Researcher: The target is a transglutaminase domain-containing protein from Ruminococcus, possibly just one domain of it. The binder is a 64-residue minibinder.
Target sequence: MRTNCRGLALLLASLLRKSGIKARHITCLPFEEPFNDCHVVVDCLLPSGQRIMLDPTQRLYYTDKNGAYVSLEKLRTMLINGEAPVPNADASYNGGAFSADDNIEYMTKNTLRFSRGKQYADGTDIENSELIPAEYPTDAFPESRRHIFTHNAELFWRM
Starting binder sequence: MTAEEDRELIDFVLELFREIVDEHPDLIDGIADFDDDDDDDEEEEILELLLRMFDEKIERYRRL

Co-folded model of the target and the binder:
Amino acid sequence: MRTNCRGLALLLASLLRKSGIKARHITCLPFEEPFNDCHVVVDCLLPSGQRIMLDPTQRLYYTDKNGAYVSLEKLRTMLINGEAPVPNADASYNGGAFSADDNIEYMTKNTLRFSRGKQYADGTDIENSELIPAEYPTDAFPESRRHIFTHNAELFWRM
Amino acid sequence: MTAEEDRELIDFVLELFREIVDEHPDLIDGIADFDDDDDDDEEEEILELLLRMFDEKIERYRRL
Repeated sequence: MRTNCRGLALLLASLLRKSGIKARHITCLPFEEPFNDCHVVVDCLLPSGQRIMLDPTQRLYYTDKNGAYVSLEKLRTMLINGEAPVPNADASYNGGAFSADDNIEYMTKNTLRFSRGKQYADGTDIENSELIPAEYPTDAFPESRRHIFTHNAELFWRM
Repeated sequence: MTAEEDRELIDFVLELFREIVDEHPDLIDGIADFDDDDDDDEEEEILELLLRMFDEKIERYRRL
């Protein structure tokens, strides 16, 4: 059952928030065609103060080589720098084989833009916002979508 | 200590999440996978139902 990553991420983020843990779903997007290709994951601030990306579609999270958790923002930085994150041992798809190489290849292309929007269930509704690197031109997108863009990564990732 | 607590929390939440998803696949299929419509009251109702089921699961696990 891998057909609804948005639904899974919405539920996981809402479960975390009902448990008192700051979490939100984030849409990961490419800056190449097809521009609407996407994967939705959870950006979570653990009670310890560490930030982690949780991918409920694949029961997946990453650590770096030192065992520190990898947030979605950190994952982007690692992939840009060619650093390999370490998946949890029990990552799976329906209890089957998981390929970290395939996920890393996909996410390398799909952590170039991020979208966050309305969050359900706990009143953390926010206006739609899309983080795009300043060096990437925005004229590749419909003009109706350009009002949501931001280059301010610090503000975008703030929880 | 906090790293061990984080791992236990992550494992617990992922297991609880999987349990709900496996028990209610029809409800999960009812949540839009790429529809970002602000007026989707049906999606919100499904989510609220699933969250109530989470609450019931959380209460059971808290009795460990």
How does the starting design sit?

Modeller: Structures and outcomes here are all computed by a prediction model; none is measured in a laboratory. In the modelled complex, three binder helices lie against the target's helical stretch from R6 to S19 and the loops and strands beside it. On binder helix 1, F17 packs among target L8, L11, L12, L15 and P56, while D6 packs on L46 and hydrogen-bonds S48. On helix 3, L47 and L50 continue the greasy contact, E43 forms a salt bridge with target R6, and D55 forms one with target K18. In the loop between helices 2 and 3, the backbones of I31 and A32 hydrogen-bond target N4 and R6.

Researcher: Start in that loop, where A32 offers its backbone to target R6. How would A to W at position 32 change the interaction with the target?

Modeller: It would weaken it, by prediction, so the starting design stays the running best. W32 packs on target N4, but the backbone hydrogen bond to R6 is gone. The likely reason is size: a bulky ring replaces a very small side chain where the loop runs close to the target.

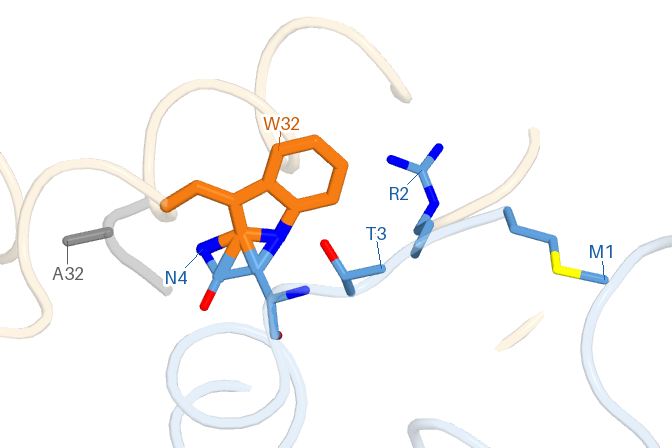
A to W at position 32, with the old binder laid onto the new pose: old side chain gray, new one orange, and target residues M1, R2, T3 and N4 blue. Throughout, dashed lines are the polar contacts of just the one model drawn; only those that persist from model to model count as bonds in the text.

Researcher: Could you say whether A to D at position 32, a smaller replacement at the same spot, is a favourable change for binding the target?

Modeller: Unfavourable, the model predicts, and the starting design is kept. D32 also packs on target N4 and also loses the backbone bond to R6, and neighbouring I31 loses its backbone bond to N4. Binder D36 gains a salt bridge with R6, which doesn't appear to make up the loss. Both replacements are larger than alanine, so a tight fit could explain both results.

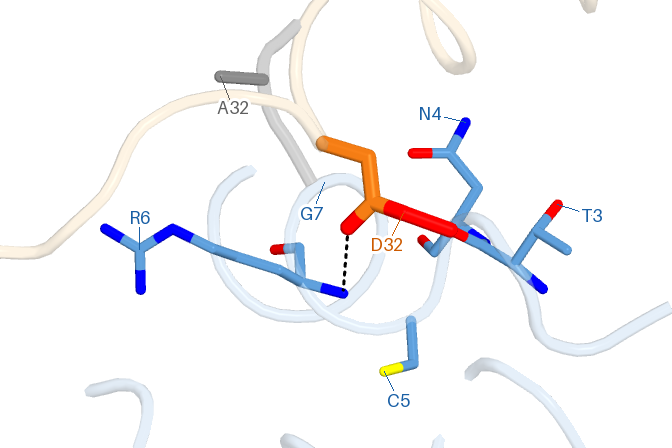
A to D at position 32, near target residues T3, N4, C5, R6 and G7.

Researcher: D40 opens helix 3 at the end of a long acidic run and has no steady target contact. Evaluate D to H at position 40: better binder, worse binder, or equivalent?

Modeller: Better binder, by prediction, and H40 is carried forward. H40 packs on target Y120. Elsewhere, D6 adds a hydrogen bond to the backbone of S48, while L9 loses P47 and L14 loses R59. One inference is that a less acidic side chain sits more easily against the tyrosine ring.

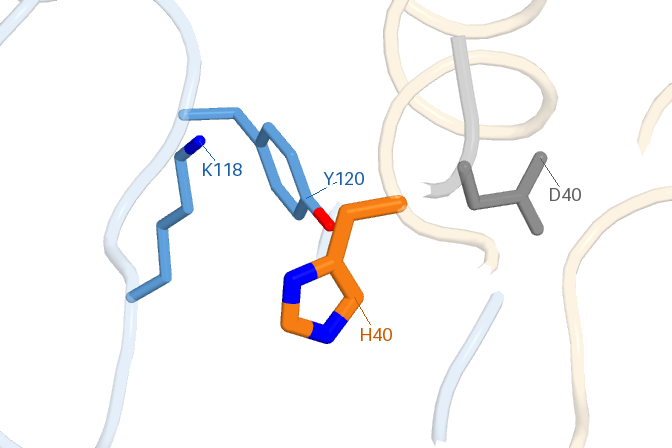
D to H at position 40, beside target residues K118 and Y120.

Researcher: Next, a triple mutant: L to M at position 9, D to R at position 29 and F to I at position 34. L9 packs on target I21, D29 only grazes N4, and F34 packs on N36. How would these change the interaction with the target?

Modeller: They would weaken it greatly, according to the prediction, and the running best with H40 stands. M9 still packs on I21, but R29 has no steady contact and I34 loses N36. A32 also loses its backbone bond to R6, and H40 leaves Y120. The three replacements come together, so the contacts can't say which one does the damage.

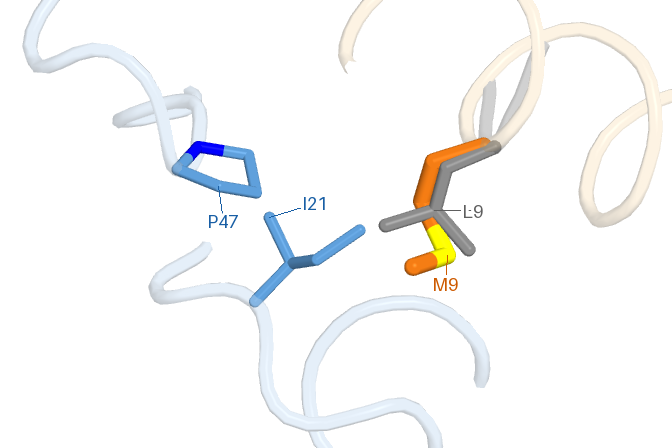
L to M at position 9, facing target residues I21 and P47.

Researcher: Another triple: D to K at position 6, F to G at position 17 and E to M at position 44. D6 bonds and packs at target S48 and packs on L46, F17 fills the leucine-rich pocket, and E44 packs on Y120. Is this a favourable change for binding the target?

Modeller: No, strongly unfavourable in the prediction, so the running best is unchanged. The model doesn't settle on a trustworthy placement for this mutant, so there are no new contacts worth reading. Glycine has no side chain to fill the space F17 occupies, which probably hurts, but the charge reversal at position 6 and the change at 44 can't be separated from it.

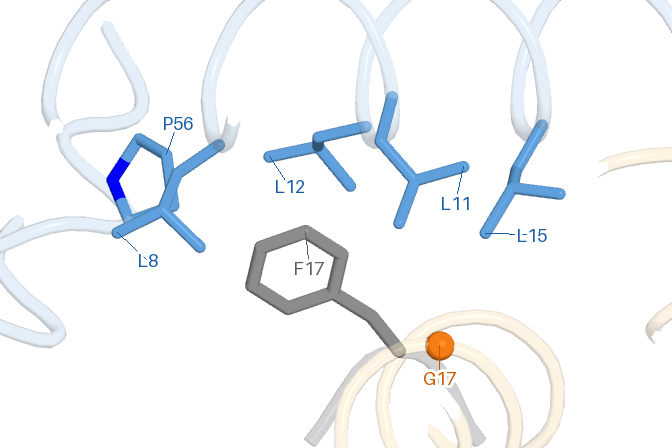
F to G at position 17, in the pocket formed by target residues L8, L11, L12, L15 and P56.

Researcher: Now a single replacement on helix 3, where L47 packs on target L11, S14 and Y120. Evaluate L to E at position 47: better binder, worse binder, or equivalent?

Modeller: A much worse binder, as modelled, and L47 stays. E47 finds target K18 and forms a salt bridge, yet the whole pose shifts, and contacts such as V13 with L15 and L14 with L12 disappear. The inference is that a charged side chain suits this greasy position poorly, even with a lysine in reach.

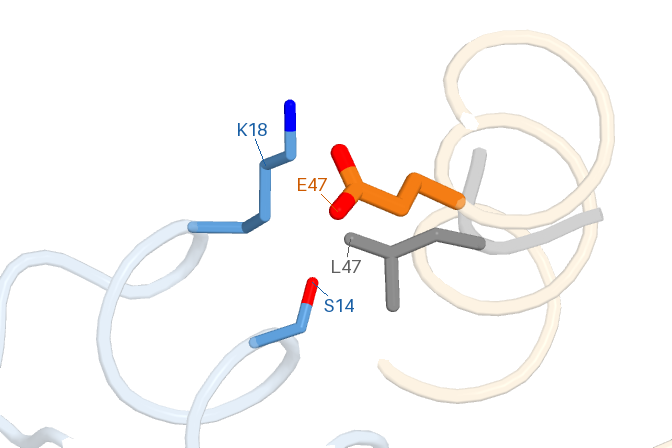
L to E at position 47, with the old binder laid onto the new pose, near target residues S14 and K18.

Researcher: D11 on helix 1 makes no steady contact. How would D to F at position 11 change the interaction with the target?

Modeller: It would strengthen it, the model predicts, so F11 joins H40 in the running best. F11 just brushes target Y61, and H40 picks up a contact with K118. An aromatic, uncharged side chain plausibly suits a tyrosine neighbour better than an acid does, though so light a touch explains the gain only in part.

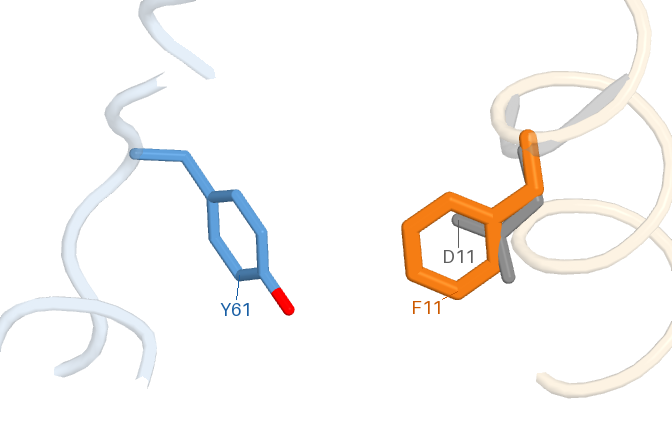
D to F at position 11, close to target residue Y61.

Researcher: At the chain's start, M1 packs on target P47. Is M to G at position 1 a favourable change for binding the target?

Modeller: Neutral, by prediction: neither favourable nor harmful, and M1 is kept. G1 loses P47 and only skims S48. The side chain at this end seems to contribute little.

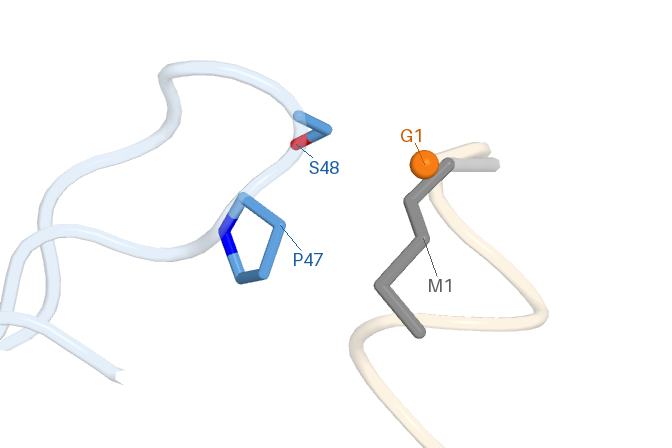
M to G at position 1, near target residues P47 and S48.

Researcher: Same position, opposite size. Evaluate M to R at position 1: better binder, worse binder, or equivalent?

Modeller: Equivalent, in the model's estimate, and M1 stays again. R1 still packs on P47. Tiny, greasy and charged side chains all come out alike here, which suggests a tolerant position.

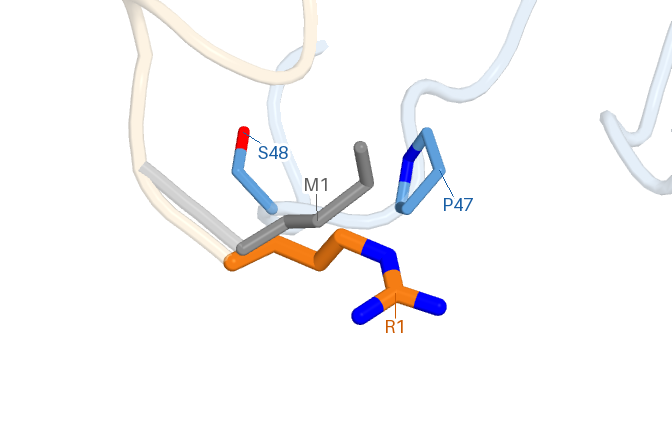
M to R at position 1, near target residues P47 and S48.

Researcher: A triple again: A to Q at position 3, F to D at position 17 and E to L at position 43. A3 grazes target Q50, F17 sits in its pocket, and E43 pairs with R6 and bonds and packs on Y120. How would these change the interaction with the target?

Modeller: They would weaken it, by prediction, and none is adopted. Q3 still grazes Q50, D17 keeps only L12, and L43 packs on L10 instead of holding R6 and Y120. The pose shifts, and the backbone bonds from I28 and I31 to N4 are lost. An acid in a greasy pocket is a likely contributor, but the loss of E43's salt bridge may be another.

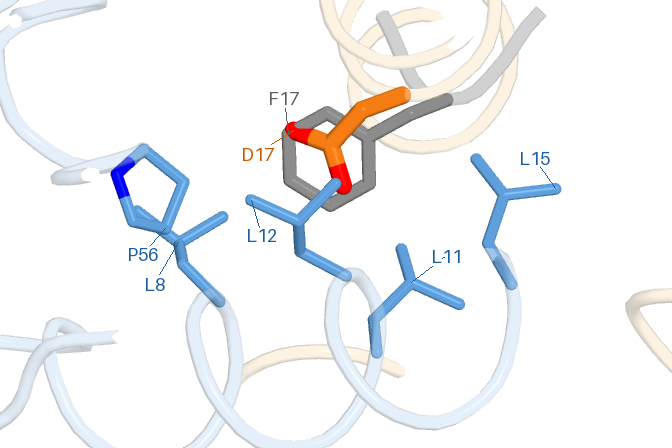
F to D at position 17, among target residues L8, L11, L12, L15 and P56.

Researcher: R7 on helix 1 lightly touches target Y61 and Y69. Is R to K at position 7 a favourable change for binding the target?

Modeller: Neither favourable nor harmful, the prediction says, so R7 stays. K7 keeps a faint contact with Y69 and loses the one with Y61. The positive charge is preserved and little contact was at stake, which fits a flat result.

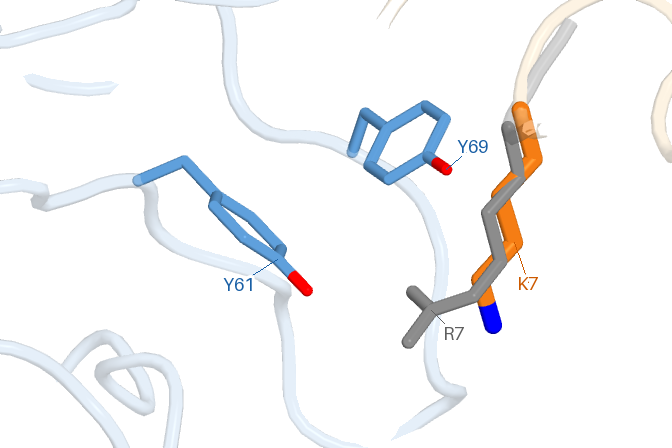
R to K at position 7, near target residues Y61 and Y69.

Researcher: Back to position 40, where H40 now packs on target K118 and Y120. Evaluate H to L at position 40: better binder, worse binder, or equivalent?

Modeller: Equivalent, as predicted, and H40 is retained. L40 barely reaches Y120 and leaves K118. The histidine ring therefore doesn't look essential; losing the original aspartate's charge may matter more.

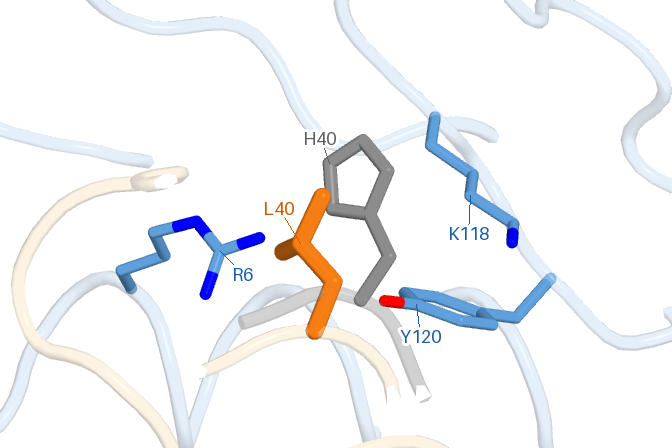
H to L at position 40, near target residues R6, K118 and Y120.

Researcher: Three together: D to E at position 6, L to R at position 9 and I to F at position 31. D6 bonds S48 and packs on L46, L9 packs on I21, and I31 packs on G7 while its backbone bonds N4. How would these change the interaction with the target?

Modeller: They would strengthen it, by prediction, and all three enter the running best. E6 keeps its bonds at S48 and adds P47. R9 still packs on I21 and hydrogen-bonds the backbone of S19. F31 keeps the backbone bond to N4 and reaches L10 as well as G7. Longer or larger side chains gaining contact is a reasonable explanation, but the credit can't be divided among them.

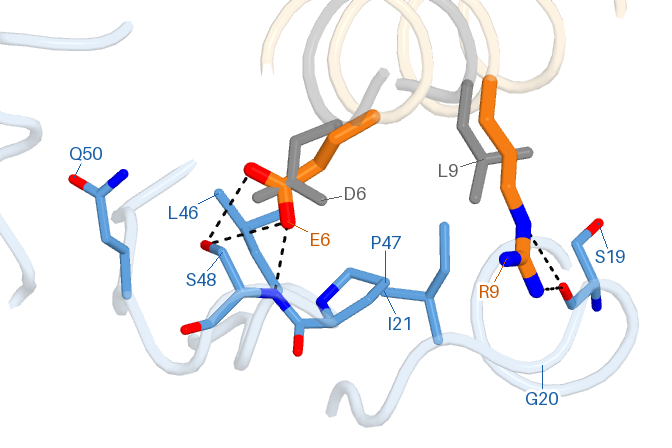
D to E at position 6 and L to R at position 9, near target residues S19, G20, I21, L46, P47, S48 and Q50.

Researcher: Now D to V at position 35, D to Y at position 36 and D to T at position 55. D35 pairs with target R6 and bonds H25, D36 has no steady contact, and D55 pairs with K18. Is this a favourable change for binding the target?

Modeller: Neutral overall, the model predicts, and the running best stays as it is. V35 packs on target T27 and S115, Y36 packs on target F35 and hydrogen-bonds E130, and T55 only brushes K18. New contacts may offset two lost salt bridges, though the combination hides any individual effect.

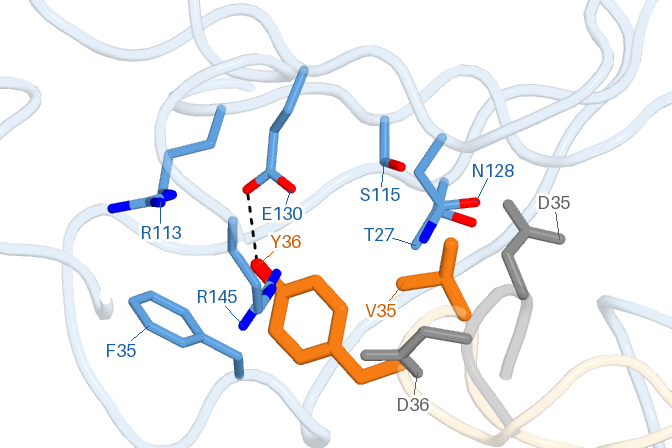
D to V at position 35 and D to Y at position 36, near target residues T27, F35, R113, S115, N128, E130 and R145.

Researcher: Take one of those alone. Evaluate D to Y at position 36: better binder, worse binder, or equivalent?

Modeller: Equivalent, by prediction, so D36 remains. Y36 hydrogen-bonds target S115 and packs on N128, while binder P25 loses target M1. The contacts don't show why the additions bring no gain.

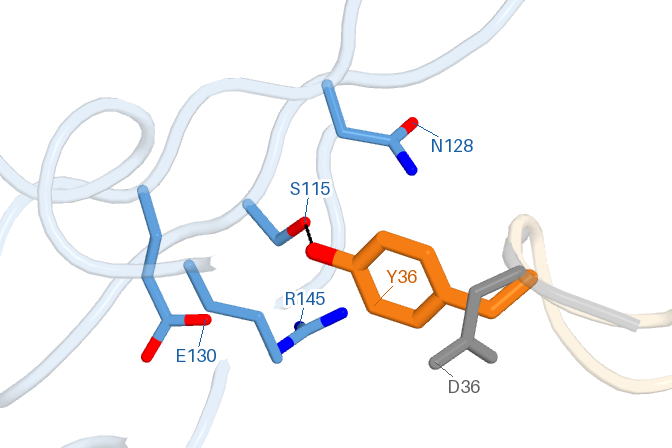
D to Y at position 36, near target residues S115, N128, E130 and R145.

Researcher: Last, I10 on helix 1 packs on target L46. How would I to L at position 10 change the interaction with the target?

Modeller: It likely wouldn't change it, in the model's view, and I10 is kept. L10 packs on L46 just as before. The two side chains are similar in size and greasiness, so a flat result is unsurprising.

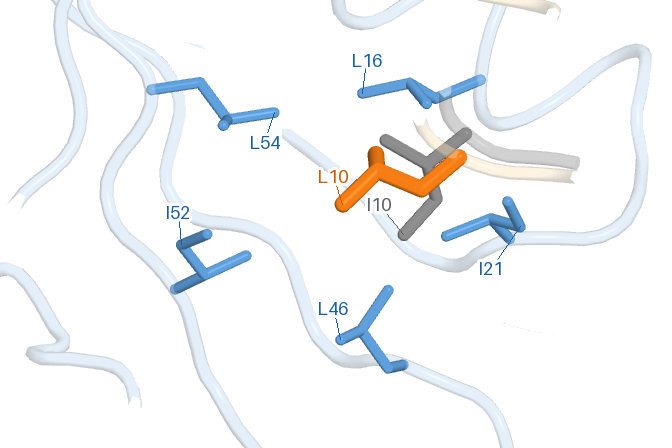
I to L at position 10, near target residues L16, I21, L46, I52 and L54.

Researcher: Which design ends up the overall best?

Modeller: The one carrying E6, R9, F11, F31 and H40, predicted to be a far better binder than the starting design, with a confidently modelled interface.
Final binder sequence: MTAEEERERIFFVLELFREIVDEHPDLIDGFADFDDDDDHDEEEEILELLLRMFDEKIERYRRL

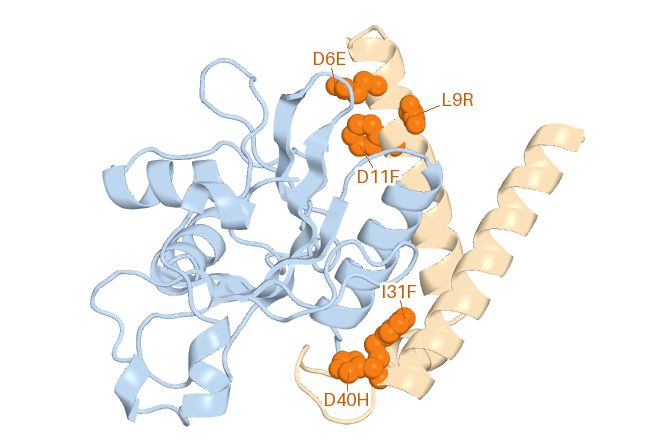
The whole final complex, target pale blue and binder pale orange, with the side chains that differ from the starting design as orange spheres.

Researcher: So what does this target want from a binder?

Modeller: The predictions favor a greasy core against the target's leucine-rich helices. L47 is the clearest case, since a charge there alone is costly. F17 fills the deepest-looking cluster of contacts, and both mutants lacking it fare worse, though always alongside other replacements. Position 32 favors a small residue, because W and D each lose the backbone bond to target R6.

Around that core, polar partners help. An acid at position 6 suits S48, and E43 faces R6 and Y120, but neither is tested alone. R9 and F31 arrive with E6 in one improved mutant, so their separate worth stays open. The acids at 35 and 55 pair with R6 and K18, yet replacing them together with D36 costs nothing overall.

At positions 11 and 40, the predictions favor replacing aspartate: with F near Y61, and with H or L near Y120. Positions 1, 7, 10 and 36 tolerate the replacements tried. Above all, avoid charge in the greasy core and bulk at position 32, and don't count on one new salt bridge to repay a lost greasy contact.